The binder covers a mostly helical surface of Cmr5, a CRISPR type III-B protein, here from Gammaproteobacteria. A helix near the start of the target chain and another near its end form this patch, mixing polar side chains with leucine and aromatic rings. The binder, a 63-residue minibinder, meets it with helices 1 and 3. Every structure and binding outcome here is a computed prediction, with no experimental measurement behind it.

Target sequence: MPIQTIEQERAKYALEKVQAVNPRDFDEWKARANEMPAMIQMNGLGQTVAFYLSKGGVHKQMYEILSDWLCKEKTNPNVEWKYANIEIYEKKLIDGITQGDMKTYRVAQAEAQALLIWVKKFSKAYC

Starting binder, the first lead: MLTEKQRLKKASADLVLLLMESQELGKEPDEEKVEEIKEKYFNGHNEEIFDEAYEKVVKIFED

In silico complex, binder last:
């Protein structure tokens, strides 16, 4: 297999997740994907993902996308993981953030923003 | 056996990777590789559906 860049892995992962969106959720998905990068910029990763997790529904689905990308522990262990991801945290995202240090947090926030660029682009195109 | 919807999803994924590679190299997408993706998932059938998927992917990279 050819070696793929991390940017290609981000795009592959984001596209698969957007392609799985139920058409009933398209409008909400597009809005939540559009809002999340700005919310992270304004309020930080921790507050944003805690809010998305607490809201359930489409918000929670977006939390799970970030958590599965950033963390060794997956939100659905029954689904085979097939991406070369960073695994910045051992535990799920909310637990990793609360137990980790500031250097790791800044790396996680930058990576989340990098992934969300693709999630937003594909959401605009396909939702 | 893959459905048409599944084939479209897989074709779109292959096209995204192709356009990413082309953009990094500053080139237009290789027409032979585009045709290979179409043949892989559609084998010459339903070309309009593939053409629409291709146009959508191109538009993503124009933004």

## Lysine 9

How should K9L rank against the current lead? Far below it in predicted binding. Binder Lys9 lies against target Gln19, with hydrogen bonds involving both residues' backbones. The mutant has no reliable docked structure. Leucine keeps a backbone but lacks lysine's reach and polar tip, which probably matter here.

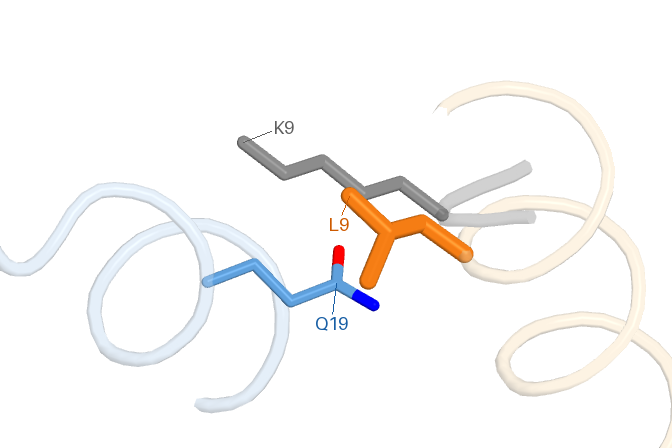
K9L beside target Gln19, with the old side chain gray, the new one orange and the target blue. The close-ups each come from a single predicted structure, whose polar contacts are dashed; some don't hold up in repeat predictions, and the text doesn't count them.

## Positions 21, 56 and 63

Do E21D, K56L and D63M together improve binding? No, predicted binding is much worse, and the model cannot place the mutant convincingly. In the lead, Lys56 rests on target Ala125 and Tyr126, Glu21 grazes target Gln8, and Asp63 makes no lasting contact. No single mutation can be blamed.

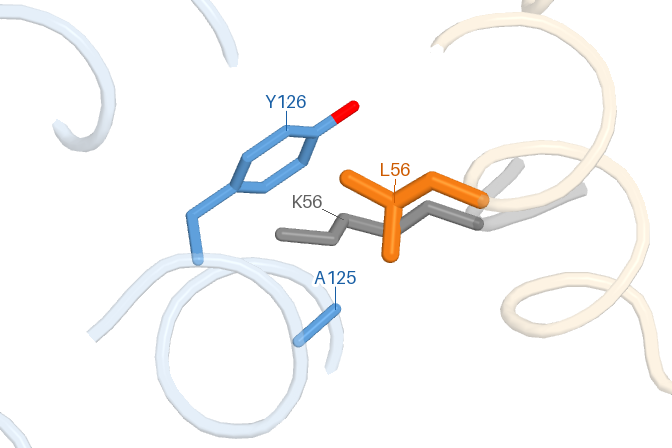
K56L with target Ala125 and Tyr126.

## Alanine 13

Is A13V worth synthesizing for tighter binding? Yes, the predicted gain is large. On helix 1, Ala13 hardly reaches target Leu15, whereas valine packs against both Leu15 and Glu16. Its extra methyl groups probably fill spare space, outweighing binder Leu17's lost contact with target Lys12. This mutant becomes the current lead.

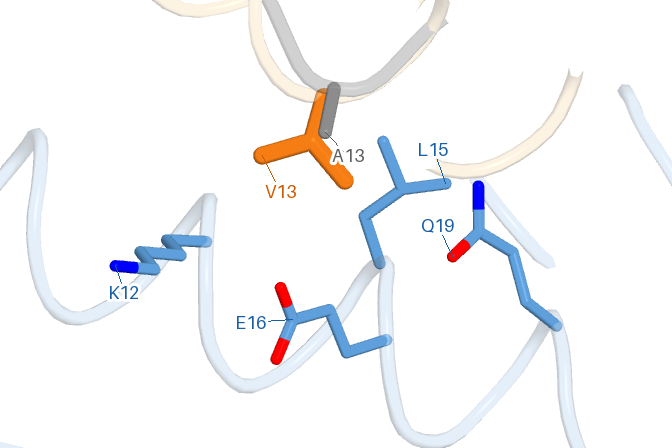
A13V among target Lys12, Leu15, Glu16 and Gln19.

## Positions 20, 21 and 56

Do M20V, E21G and K56T compromise recognition? No, predicted recognition improves, and all three are carried forward. Val20 keeps methionine's contacts with target Glu7, Gln8 and Trp118 but gives up Ala11. Position 21 still skims Gln8, and position 56 still meets Tyr126.

Meanwhile, binder Leu17 gains packing against target Gln4 and Lys12, plus a backbone hydrogen bond to Gln8. Smaller neighbors may let helix 1 settle better, though the credit belongs to the group.

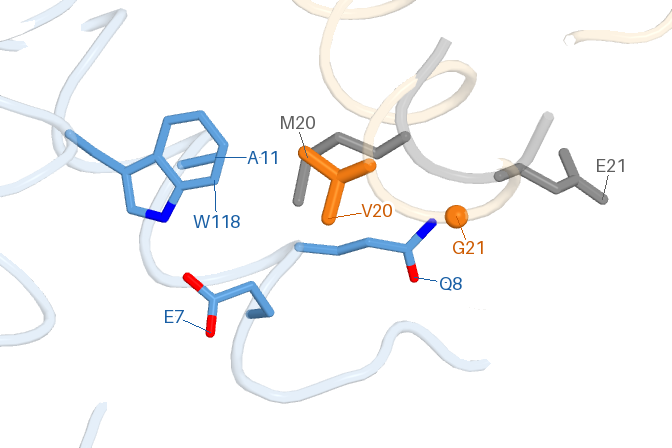
M20V and E21G with target Glu7, Gln8, Ala11 and Trp118.

## Positions 36, 48 and 60

Would you regret ordering E36A with E48K and I60V? Not really; predicted binding is about unchanged, and the lead stays. Positions 36 and 48 remain off the interface. Shortening Ile60 to valine gives up target Ala125 and Tyr126 but keeps Lys121 and Phe122, apparently enough packing for helix 3.

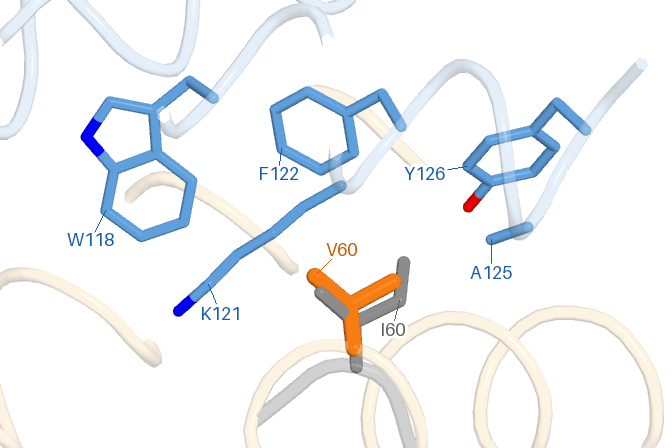
I60V with target Trp118, Lys121, Phe122, Ala125 and Tyr126.

## Positions 16, 21 and 24

Where does a mutant with V16G, G21L and E24A rank? Far below the current lead, with no dependable predicted complex. The lead's Val16 nestles against target Ala11, Leu15 and Phe122, and Glu24 hydrogen-bonds to target Thr5. Glycine would empty that hydrophobic site and could loosen the helix, although leucine near target Gln8 or the missing carboxylate may contribute.

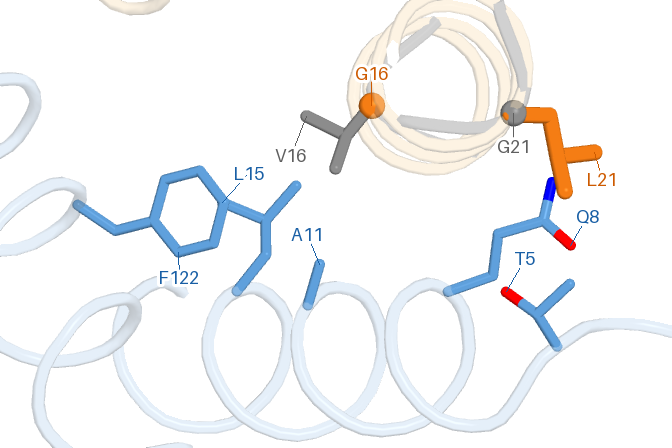
V16G and G21L, overlaid on the lead's pose, with target Thr5, Gln8, Ala11, Leu15 and Phe122.

## Glutamate 52

Does E52R improve binding? No, it is predicted to be roughly neutral and is not kept. Neither side chain at this helix 3 position steadily touches the target, which may explain why reversing the charge matters so little.

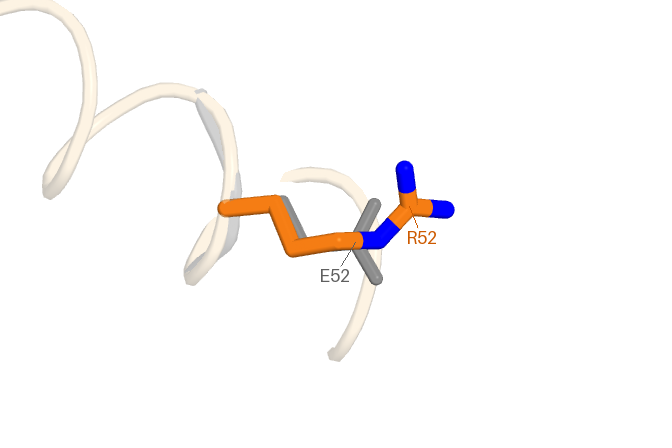
E52R, with no target residue close enough to draw.

## Glutamate 48

Is E48K alone worth making? Probably not; computed binding looks unchanged, so the lead stands. Like glutamate, lysine finds no regular target partner from this part of helix 3.

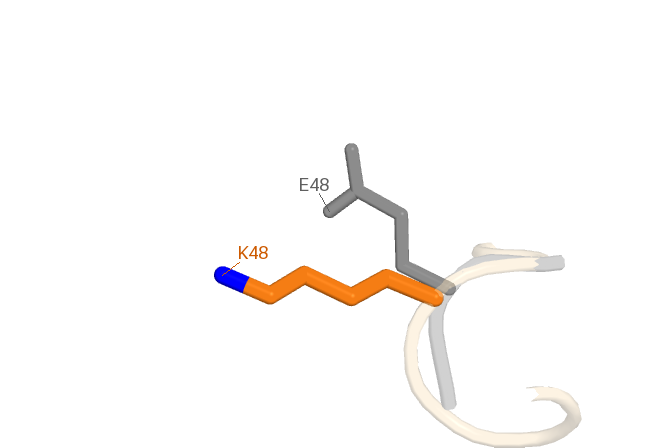
E48K, with no target residue nearby.

## Positions 31, 33 and 52

Do E31M, K33V and E52R harm recognition? No, it is predicted to be essentially unaffected, and the lead remains. The new hydrophobic side chains on helix 2 have no stable target contact, nor does Arg52, just like the residues they replace.

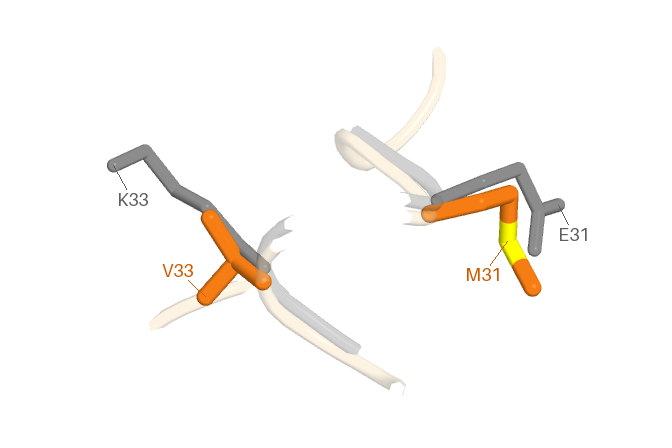
E31M and K33V, with no target residue in range.

## Positions 12, 16 and 56

Would you regret ordering S12Y with V16W and T56M? Probably; predicted binding falls sharply, and no trustworthy pose emerges. In the lead, Ser12 brushes target Leu15, Gln19 and Tyr126, Val16 fits against Ala11, Leu15 and Phe122, and Thr56 meets Tyr126. Large rings a helical turn apart could crowd this surface, but methionine's share is unknown.

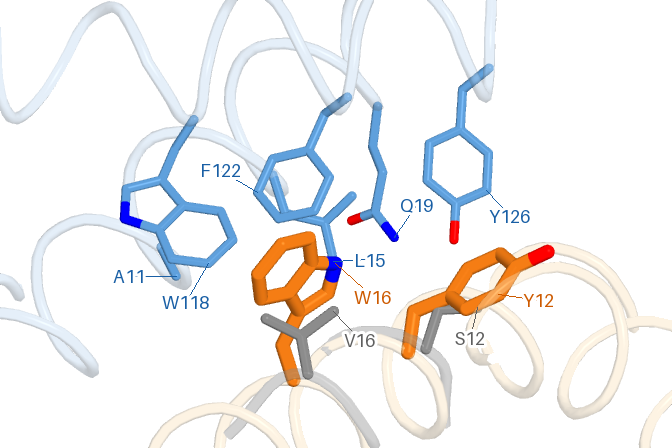
V16W and S12Y, overlaid on the lead's pose, with target Ala11, Leu15, Gln19, Trp118, Phe122 and Tyr126.

## Positions 17, 24 and 60

How does the L17F, E24H, I60N mutant compare with the current lead? It is predicted to bind far more weakly. Phe17 preserves leucine's contacts, while His24 touches target Thr5 without the hydrogen bond. Asn60 keeps Phe122 but loses target Lys121, Ala125 and Tyr126. A polar amide on this largely hydrophobic patch is a plausible, unproven culprit.

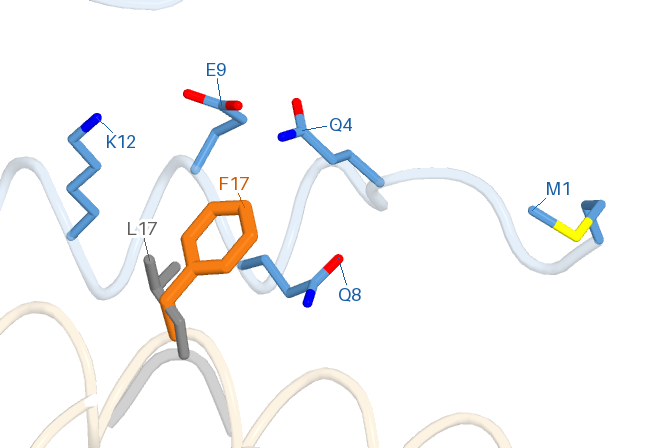
L17F with target Met1, Gln4, Gln8, Glu9 and Lys12.

## Positions 16, 17 and 24

Do V16L, L17K and E24S strengthen binding? No, the prediction is much worse, with no credible docking. Leucine may fit poorly into Val16's site at target Leu15 and Phe122. Lysine replaces Leu17's hydrophobic packing with a positive charge near target Lys12, and serine shortens the side chain bonded to target Thr5. These effects cannot be separated.

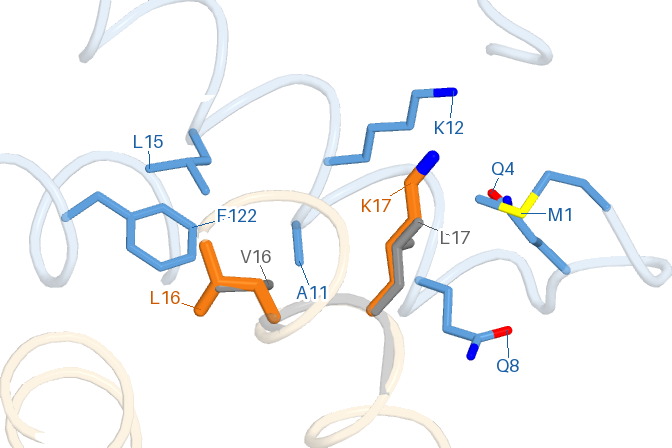
L17K and V16L, overlaid on the lead's pose, with target Met1, Gln4, Gln8, Ala11, Lys12, Leu15 and Phe122.

## Positions 12, 13 and 24

Is S12N with V13N and E24A worth synthesizing? No, it is expected to bind far worse. Both asparagines hydrogen-bond to target Gln19, and Asn12 packs against Tyr126. However, Val13's packing on target Lys12, Leu15 and Glu16 disappears, Ala24 leaves Thr5, and binder Leu17 loses Lys12. The new hydrogen bonds seem a poor exchange for that packing.

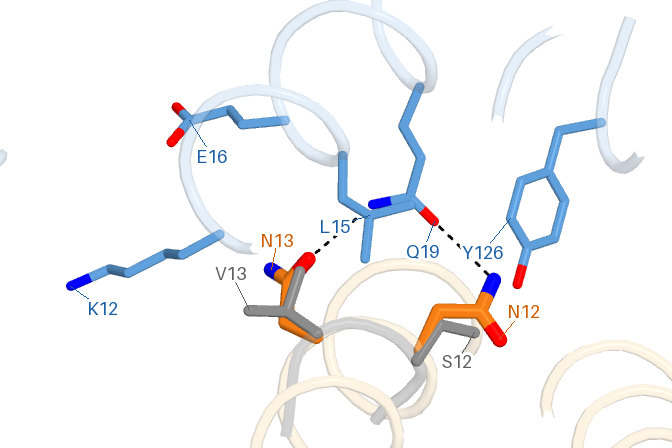
V13N and S12N with target Lys12, Leu15, Glu16, Gln19 and Tyr126.

## Methionine 1

Does M1S compromise recognition? No, predicted recognition is about the same, and the lead is retained. The binder's first residue sits in a loop, with no persistent target contact either way.

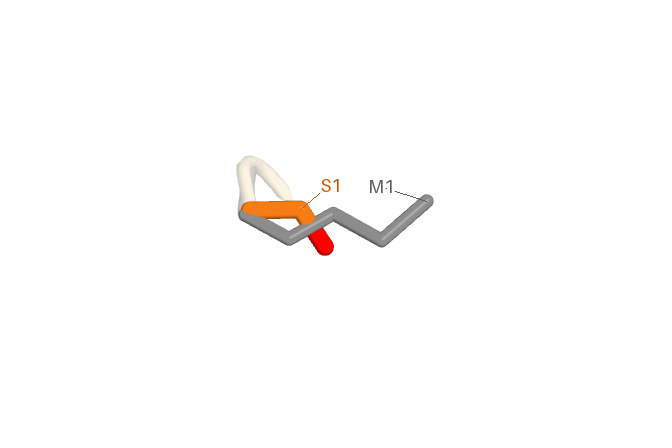
M1S, with no target residue close by.

## Positions 17, 21 and 24

Would you regret L17I with G21A and E24S? Not really; modelled binding is level with the lead, which stays. Ile17 trades target Gln4 for Met1 and Ile3, keeping Gln8, Lys12 and the backbone hydrogen bond. Ala21 only skims Gln8, as glycine does. Ser24 loses target Thr5, suggesting that this contact is dispensable, at least in this combination.

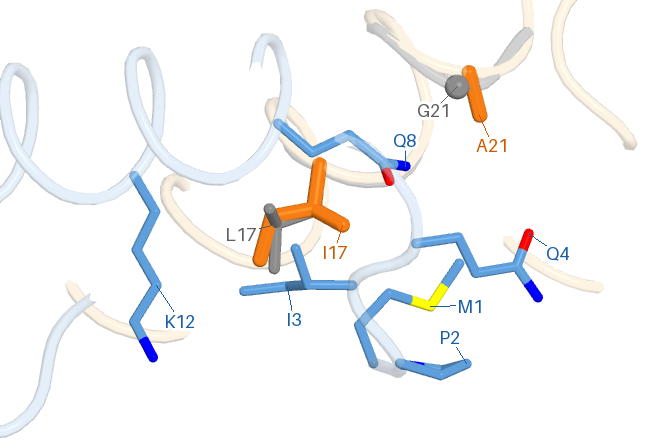
L17I and G21A with target Met1, Pro2, Ile3, Gln4, Gln8 and Lys12.

## Positions 13, 24 and 60

Where does V13M with E24R and I60Q rank? Far below the current lead in predicted binding, and its placement is uncertain. Methionine may be too long for Val13's site by target Leu15, arginine reverses the charge beside Thr5, and glutamine brings polarity to Ile60's site on Phe122. Any of these could contribute.

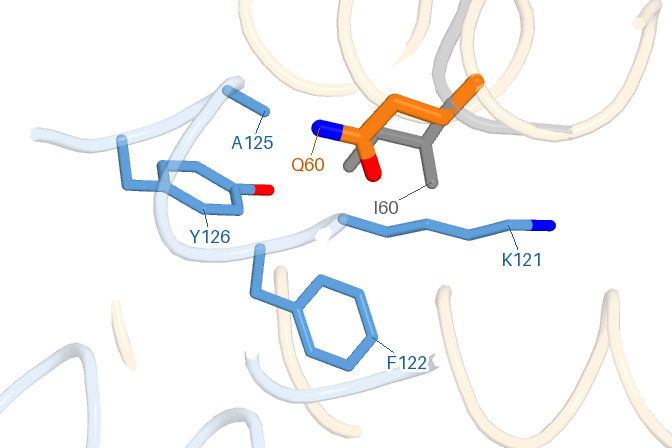
I60Q, overlaid on the lead's pose, with target Lys121, Phe122, Ala125 and Tyr126.

## Positions 9, 27 and 56

Do K9R, K27E and T56K improve binding? No, together they are computed to be roughly neutral and are not adopted. Arginine, long and basic like lysine, preserves the interactions with target Gln19. Loop position 27 stays off the interface. Lys56 keeps target Tyr126 and adds packing and a hydrogen bond to Ala125's backbone, without evident net benefit.

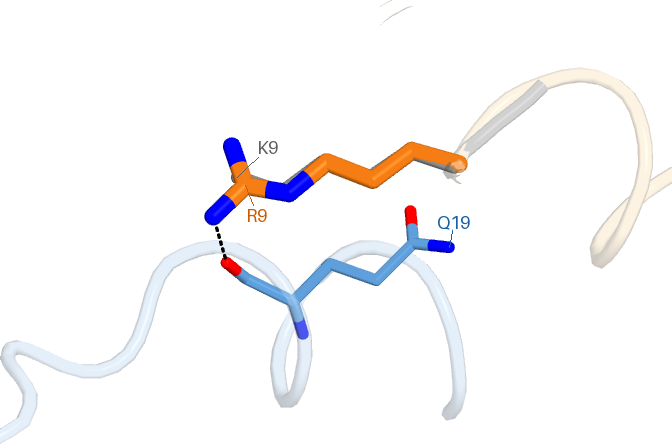
K9R beside target Gln19.

## Positions 7, 12 and 20

Is R7I with S12T and V20M worth making? No, predicted binding is far weaker. Position 7 remains off the interface, Thr12 packs against target Leu15 and Tyr126, and Met20 regains Ala11. Yet binder Val13 loses target Lys12, and Leu17 loses Gln4 and its hydrogen bond to Gln8. Added bulk may shift helix 1, though no mutation is isolated.

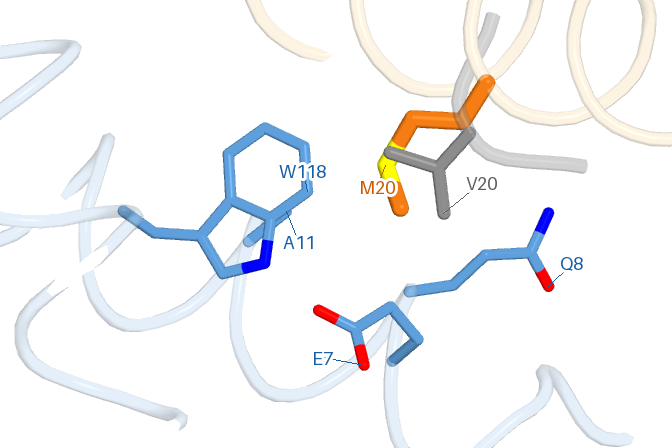
V20M with target Glu7, Gln8, Ala11 and Trp118.

## What this surface favors

The best design carries A13V, M20V, E21G and K56T. It has a confidently modelled interface and is predicted to bind far better than the start.

Final binder: MLTEKQRLKKASVDLVLLLVGSQELGKEPDEEKVEEIKEKYFNGHNEEIFDEAYETVVKIFED

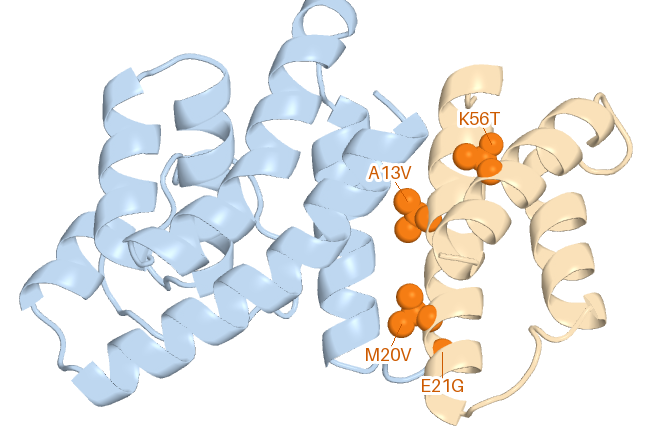
The final complex, with the target pale blue, the binder pale orange and the mutated side chains as orange spheres.

The predictions favor compact hydrophobic side chains along binder helix 1: Val13 against target Leu15 and Glu16, Val16 against Leu15 and Phe122, leucine or isoleucine at 17 against Gln8 and Lys12, and Val20 against Trp118. Val13 has the clearest individual support. Position 9 suits lysine or arginine beside target Gln19, while Glu24's bond to Thr5 appears optional.

On helix 3, they favor isoleucine or valine at 60 against target Phe122 and accept threonine or lysine at 56 against Tyr126. Binder Phe61 rests on target Trp118 but is untested. Mutations confined to positions off the interface change little.

The predictions argue against leucine at 9. More tentatively, since these mutations come in groups, they disfavor enlarging Ser12, replacing Val16, putting asparagine or methionine at 13, and placing polar amides at 60.